The target is the acyl carrier protein from Aquificota.

Target sequence: MVKVEDIIALIGEIESLKDKVKSLDPSASVYEQGIDSLDMLSVFLAIQEKYGIDIPDEDIPNLTSIKDIVEYINDRKG

Starting binder sequence: QLRSLRRAARRLLRIVERMLAAIDPDDPAARRATLEKLRRILEWLLRRIERAMRRQQQGQPVSESTPRWYRQQLFAIAEEIRRL

This is the structural model for those sequences.
């Protein structure tokens, strides 16, 4: 099972986000916490590479919190 | 439409690739890191746009919000390039 801590660690590997990641509330929208959409594209790309999943275009706008992302990955991995 | 977005993404990708090829070893590491990030994002977006075009060609539905979302991301990328 992928956990919130795993996604926090993944975000922390992204240079532009590493200083922000520790203050993120996992249940709140990352966009309301100062993360821009372009940096989140880097996150989604990294998720696809690490977990071998494909995120359809229509799902991306709905993945706004770390918790949403964790649940999404676990549903796709089985 | 999706065809014009693919064309814009390809244009931006060529710009980023030219900028990467022109990087001086003395340039700040942050400049290269930003260009590499943009290249990866543009390649990823291009693959997704092309997939959406194939879905349309096969009669599959594509959300009306999808082209708007791509346009917003490409605009943001163009602005980031301009600041470099």
């Amino acid at each position: 099972m992928v956990k919130v801590e795993d996604i926090i660690a993944l975000i922390g590997e992204i240079e532009s986000l590493k200083d922000k990641v520790k203050s993120l509330d996992p249940s709140a929208s990352v966009y309301e916490q100062g993360i821009d959409s372009l940096d989140m594209l880097s996150v989604f790309l990294a998720i696809q590479e690490k977990y071998g999943i494909d995120i359809p275009d229509e799902d991306i706008p709905n993945l706004t919190s770390i918790k949403d992302i964790v649940e999404y990955i676990n549903d796709r991995k089985g | 439409q999706l065809r014009s977005l693919r064309r814009a993404a390809r244009r931006l990708l060529r710009i980023v690739e030219r900028m990467l090829a022109a990087i001086d070893p003395d340039d700040p590491a942050a400049r290269r890191a930003t260009l590499e990030k943009l290249r990866r994002i543009l390649e990823w977006l291009l693959r997704r746009i092309e997939r959406a075009m194939r879905r349309q060609q096969q009669g599959q539905p594509v959300s009306e919000s999808t082209p708007r979302w791509y346009r917003q991301q490409l605009f943001a990328i163009a602005e980031e390039i301009r600041r470099l």

Every structure and binding outcome here is a computed prediction, with no affinity measurement behind it.

Problem: The starting design is the first reference. In its helix 2, R40 grazes target L45, and binder L45 grazes target L41. What do R40K and L45Y do?

Solution: They are predicted to impair binding greatly. The variant has no reliable docked structure, so its contacts are unknown. Tyrosine may be too bulky for the leucine's place, but either edit could be responsible.

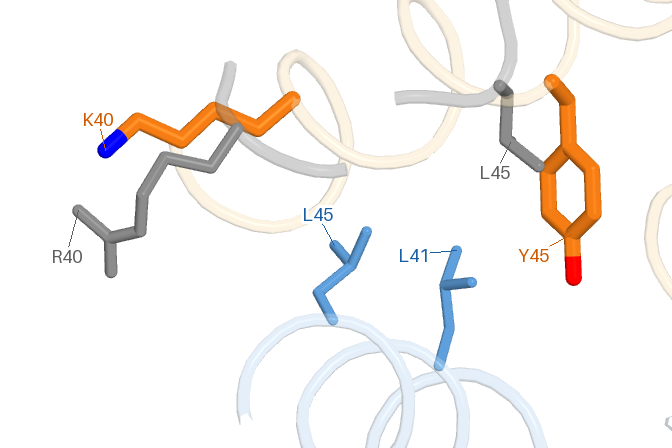
L45Y and R40K near target L41 and L45, with old side chains gray, new ones orange and target residues blue. The close-ups each come from a single predicted structure, whose polar contacts are dashed; the text counts only contacts that most of the models share.

Problem: Also in helix 2, K37 forms a salt bridge with target D39, and I41 rests against target L38 and L41. How does a variant with K37Q and I41Y fare?

Solution: Predicted binding is impaired, and the model cannot place the binder with confidence. Glutamine lacks the charge for a salt bridge, and tyrosine may crowd the target's leucines.

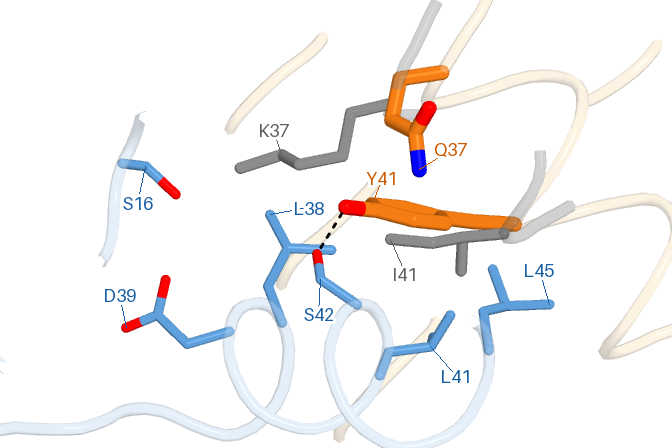
I41Y and K37Q with target S16, L38, D39, L41, S42 and L45.

Problem: R40 lies at the edge of target L45, while Q73 in helix 3 leans on target L41. What follows from R40H and Q73R?

Solution: The pair is predicted to impair binding severely. No dependable complex emerges, so contacts cannot show which edit is at fault.

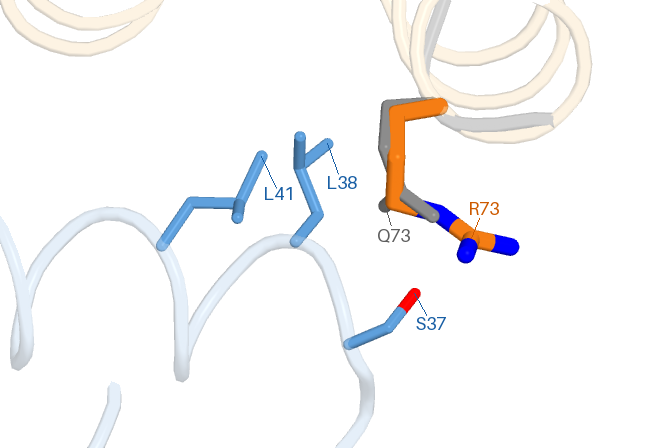
Q73R laid onto the reference's pose, near target S37, L38 and L41.

Problem: R48 in helix 2 hydrogen-bonds to target Q48 and the backbone of target I55, and pairs with target D57. What if R48G accompanies R40Y, at the position skirting target L45?

Solution: Binding is predicted to be greatly impaired, with the docking left uncertain. Glycine has no side chain to make the arginine's bonds and tends to destabilize helices, which could explain the loss.

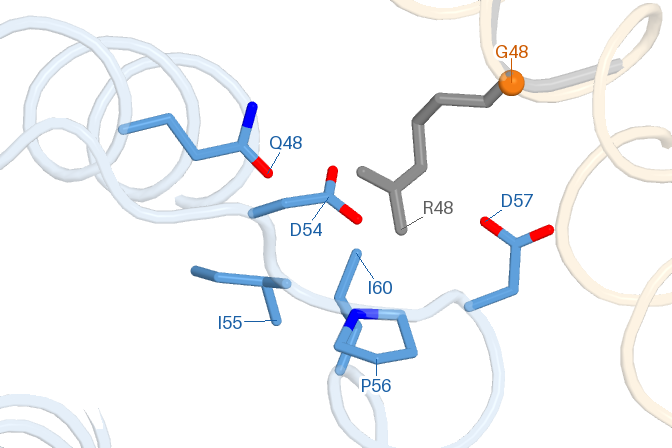
R48G laid onto the reference's pose, amid target Q48, D54, I55, P56, D57 and I60.

Problem: Binder I41 and Q73 both touch target L41, and I41 also meets target L38. What is the effect of I41Y with Q73N?

Solution: The prediction is impaired binding, without a trustworthy complex. I41Y has now appeared in two weaker variants, hinting that a large ring with a polar tip fits these leucines less well than isoleucine.

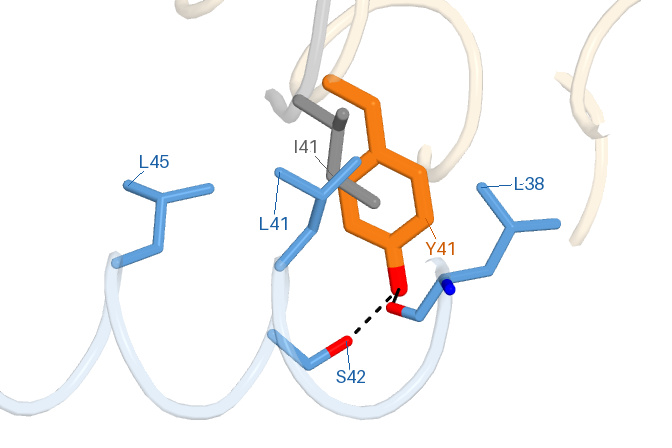
I41Y beside target L38, L41, S42 and L45.

Problem: R48T replaces the arginine that bonds to target Q48, I55 and D57, and Q73V replaces the glutamine against target L41. How does this variant compare?

Solution: It is predicted to impair binding sharply, and its placement is unresolved. Threonine probably cannot reach the arginine's partners, and both new residues are β-branched, which helices tend to disfavor.

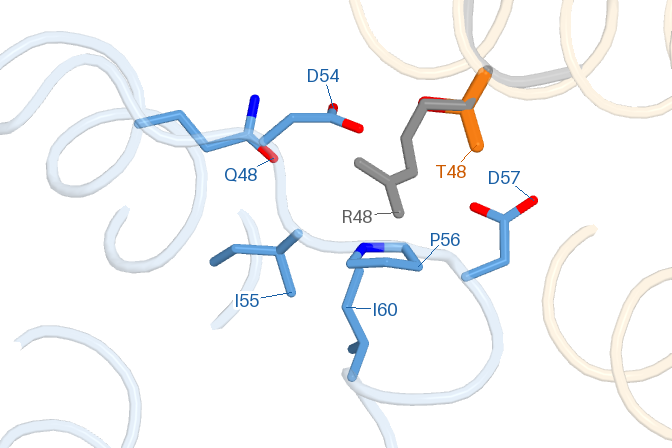
R48T laid onto the reference's pose, amid target Q48, D54, I55, P56, D57 and I60.

Problem: In helix 3, Q73 contacts target L41 and A76 only brushes target L38. What do Q73K and A76K bring?

Solution: They are predicted to improve binding, and this variant becomes the reference. K73 keeps the contact with target L41, while K76 lies against target L38 and forms a salt bridge with target D36. Binder Y70 stops packing against target D57. Lysine plausibly suits position 76 because its hydrocarbon stem can cover a leucine while its tip reaches an acid, though the edits are not tested apart.

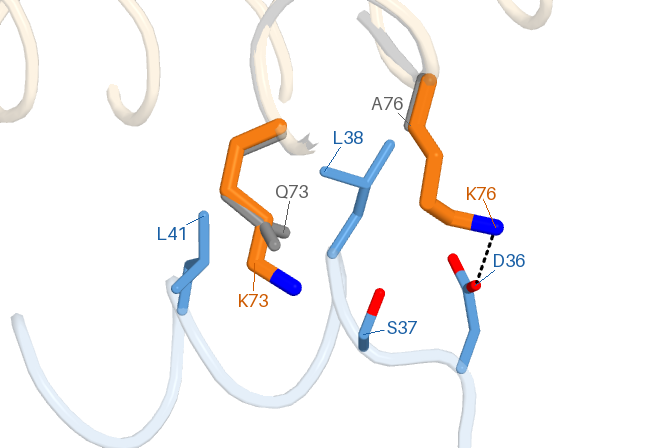
Q73K and A76K with target D36, S37, L38 and L41.

Problem: R47 in helix 2 has slight contact with target L45, and Y70 in helix 3 hydrogen-bonds to target D57. What comes of R47I and Y70F?

Solution: Together they are predicted to impair binding. I47 makes no lasting contact, and F70 only grazes target D57. Binder R40 gains contacts with target L45 and E49, and W44 with target I60, but these apparently do not compensate. Losing the tyrosine hydroxyl is a likely cost.

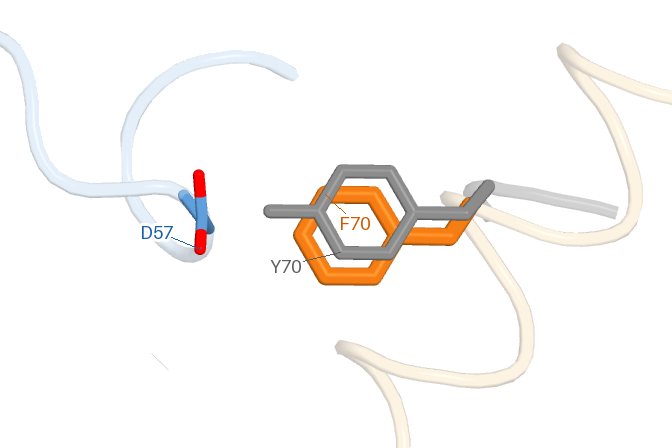
Y70F beside target D57.

Problem: In helix 2, K37 pairs with target D39, and W44 spreads across target L41, F44, L45 and Q48. How do K37R and W44M fare?

Solution: Predicted binding is heavily impaired, and no convincing complex forms. Arginine preserves the charge, so suspicion falls more on the flexible methionine, which may cover this largely hydrophobic patch less well than a ring.

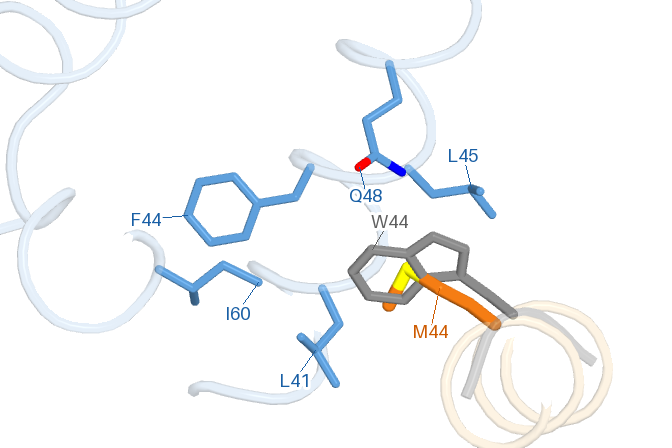
W44M with target L41, F44, L45, Q48 and I60.

Problem: In helix 3, Y70 donates a hydrogen bond to target D57, and K73 lies on target L41. What happens with Y70V and K73D?

Solution: The variant is predicted to impair binding greatly and cannot be docked reliably. Valine cannot make that hydrogen bond, and aspartate brings negative charge toward leucines on an already acidic target. Both may contribute.

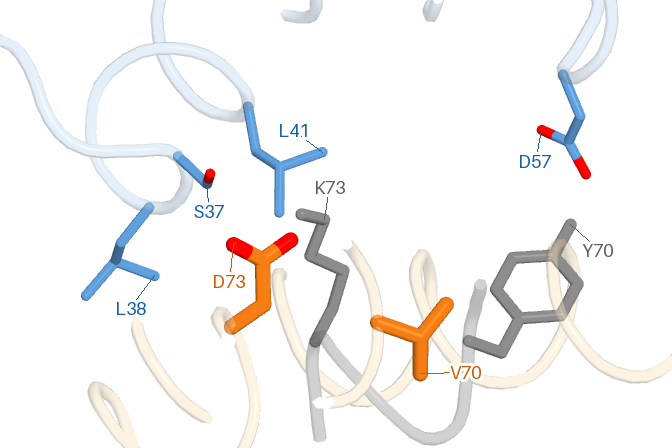
K73D and Y70V with target S37, L38, L41 and D57.

Problem: Binder W44 covers target L41, F44, L45 and Q48, while K73 touches target L41. What is the result of W44F and K73H?

Solution: The edits are predicted to improve binding greatly, and both pass into the new reference. Binder F44 packs only against target L45, but H73 hydrogen-bonds to target S37 and rests on target L38 and L41. Binder R48 adds a salt bridge with target D54, and both R48 and W69 now press against target D57, although K76 loses its bridge to target D36.

Histidine offers a flat face for leucines and a polar edge for serine, and the smaller ring at 44 may let the binder settle differently. The credit cannot be divided between them.

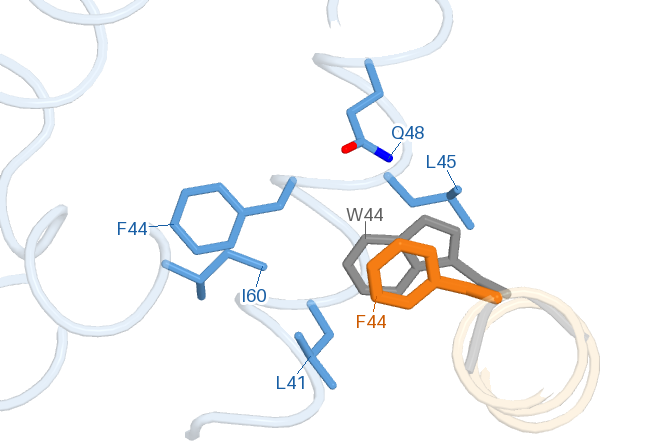
W44F with target L41, F44, L45, Q48 and I60.

Problem: K37 pairs with target D39. R48 now forms salt bridges with target D54 and D57, along with hydrogen bonds to target Q48 and I55. What do K37E and R48Y do?

Solution: A large impairment of binding is predicted. E37 hydrogen-bonds to target S16 and S42 but sits close to the like charge of target D39. Y48 keeps the hydrogen bonds and loses the salt bridges. Giving up charge pairing at both positions is the probable reason.

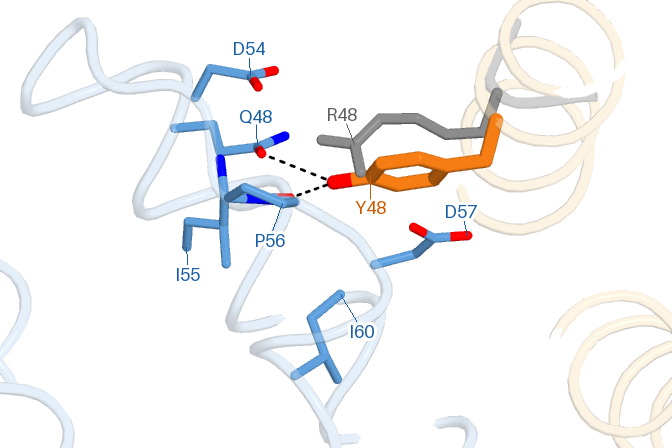
R48Y amid target Q48, D54, I55, P56, D57 and I60.

Problem: A8 in helix 1 has no consistent contact with the target, and T66 in helix 3 just reaches target D57. How does a variant with A8M and T66I compare?

Solution: Binding is predicted to improve, so the reference takes on both edits. M8 stays clear of the target, while I66 packs against target D57 and E58. Even acidic residues have carbon atoms for a nonpolar side chain to lean on, making T66I the likelier contributor, though M8 could act through the fold.

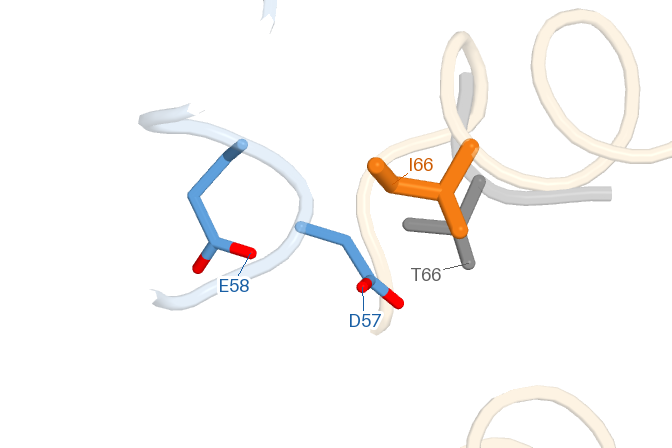
T66I beside target D57 and E58.

Problem: In this reference, Y70 both hydrogen-bonds to target D57 and packs against it, while R83, at the end of helix 3, has no regular target partner. What follows from Y70F and R83A?

Solution: They are predicted to impair binding. F70 hardly meets target D57, and A83 remains out of contact. Binder W69 also loses touch with target D57, although R51 gains a salt bridge to it. A second decline with Y70F, alongside a different edit, strengthens the case for the hydroxyl.

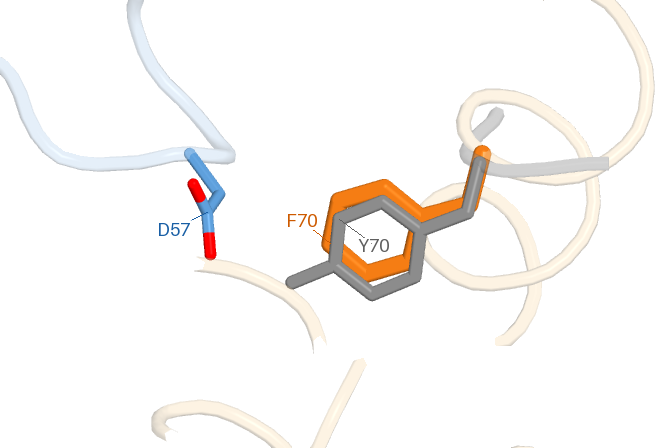
Y70F next to target D57.

Problem: Neither A33 in helix 2 nor R82 in helix 3 stays in contact with the target. What is the effect of A33H and R82A?

Solution: Predicted binding is essentially unchanged, and the reference stands. H33 reaches target E15, while A82 touches nothing on the target. An added contact at the margin appears to be worth little here.

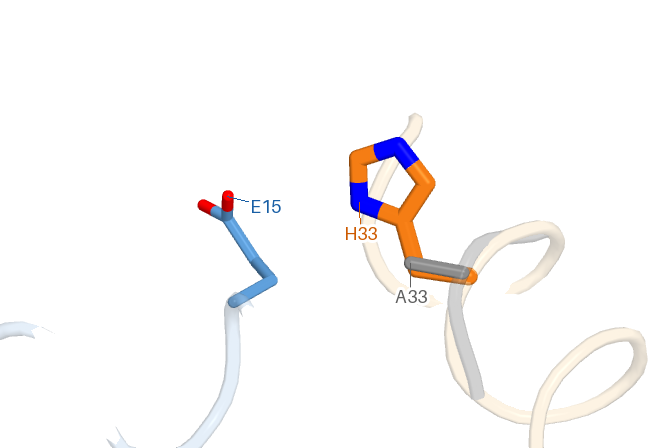
A33H beside target E15.

Problem: R48 bonds with target Q48, D54, I55 and D57, and E80 in helix 3 lies near the like-charged target D36. What do R48Y and E80M produce?

Solution: The combination is predicted to impair binding greatly. M80 removes the like-charge pairing and skims target L38. Y48 retains the hydrogen bonds and packs against target P56, D57 and I60, but again has no salt bridges. Binder R55 picks up a bridge to target D57 as W69 loses contact with it. Extra packing seems a poor substitute for positive charge at 48.

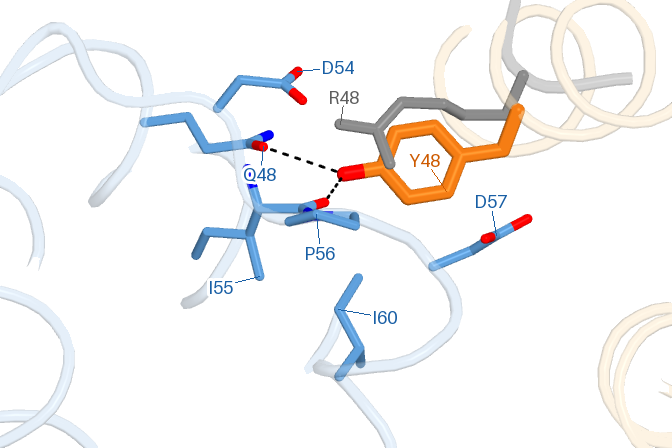
R48Y with target Q48, D54, I55, P56, D57 and I60.

Problem: In helix 2, R48 and R51 both pair with target D54, and R48 also holds target Q48, I55 and D57. How do R48N and R51K fare?

Solution: Binding is predicted to be severely impaired. N48 merely rests against target D57, and K51 scarcely reaches target D54. Asparagine is short and neutral, and lysine, though positive, lacks arginine's reach and broad bonding head, which probably explains the lost bonds.

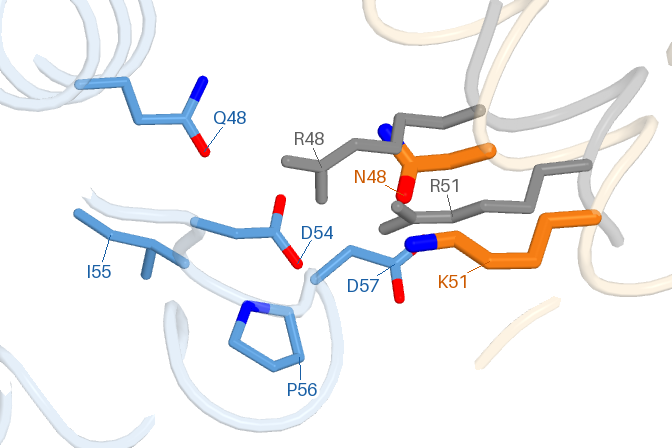
R48N and R51K with target Q48, D54, I55, P56 and D57.

Problem: In helix 3, W69 lies across target L41, D57 and I60, and E80 is close to target D36. What happens with W69M and E80D?

Solution: This variant is predicted to impair binding. M69 keeps only the contact with target D57, and D80 grazes target L38. Methionine seems unable to span the hydrophobic surface that tryptophan covers.

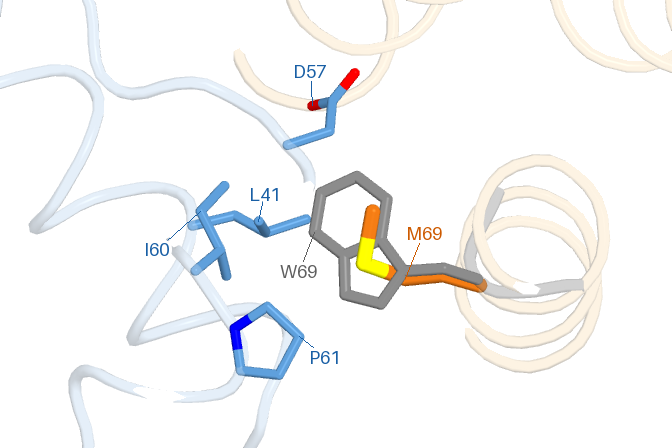
W69M with target L41, D57, I60 and P61.

Problem: E64, in the loop before helix 3, makes no persistent target contact, and E80 sits by target D36. What do E64P and E80D change?

Solution: They are predicted to leave binding about the same, and neither is kept. P64 stays off the target, and D80 is still near target D36. Since E80D seems tolerated here, W69M is the likelier cause of the previous decline.

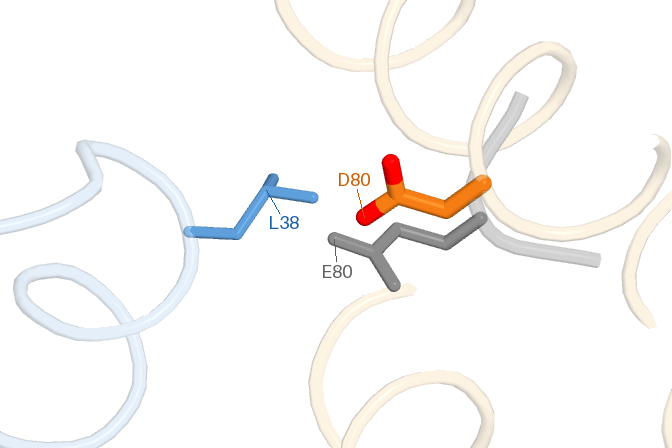
E80D near target L38.

The best design overall carries A8M, W44F, T66I, Q73H and A76K. It is predicted to bind far better than the starting design, through a confidently modelled interface in which K76 again pairs with target D36.

Final binder sequence: QLRSLRRMARRLLRIVERMLAAIDPDDPAARRATLEKLRRILEFLLRRIERAMRRQQQGQPVSESIPRWYRQHLFKIAEEIRRL

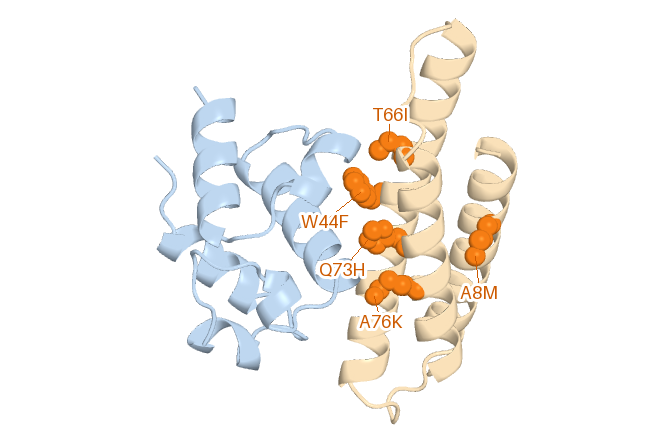
The final complex, with the target pale blue, the binder pale orange and side chains that differ from the start as orange spheres.

The predictions favor a binder that covers the target's hydrophobic patch and meets the surrounding acids with positive charge, although paired edits make each position's role an inference. Over target L38, L41, L45 and I60, they favor isoleucine at binder positions 41 and 77, phenylalanine at 44, tryptophan at 69, and histidine at 73, which also bonds to target S37.

Around that patch, arginine at 48 has the strongest support, joining target Q48, D54, I55 and D57. Every variant that replaces it is predicted to bind far worse. The favored arrangement also has binder R51 facing target D54, K37 facing target D39, K76 facing target D36, the Y70 hydroxyl on target D57, and I66 against target D57 and E58.

The predictions argue against removing the charge at 48 or the hydroxyl at 70, placing acids at 37 or 73, putting tyrosine at 41, and trading the rings at 44 or 69 for methionine.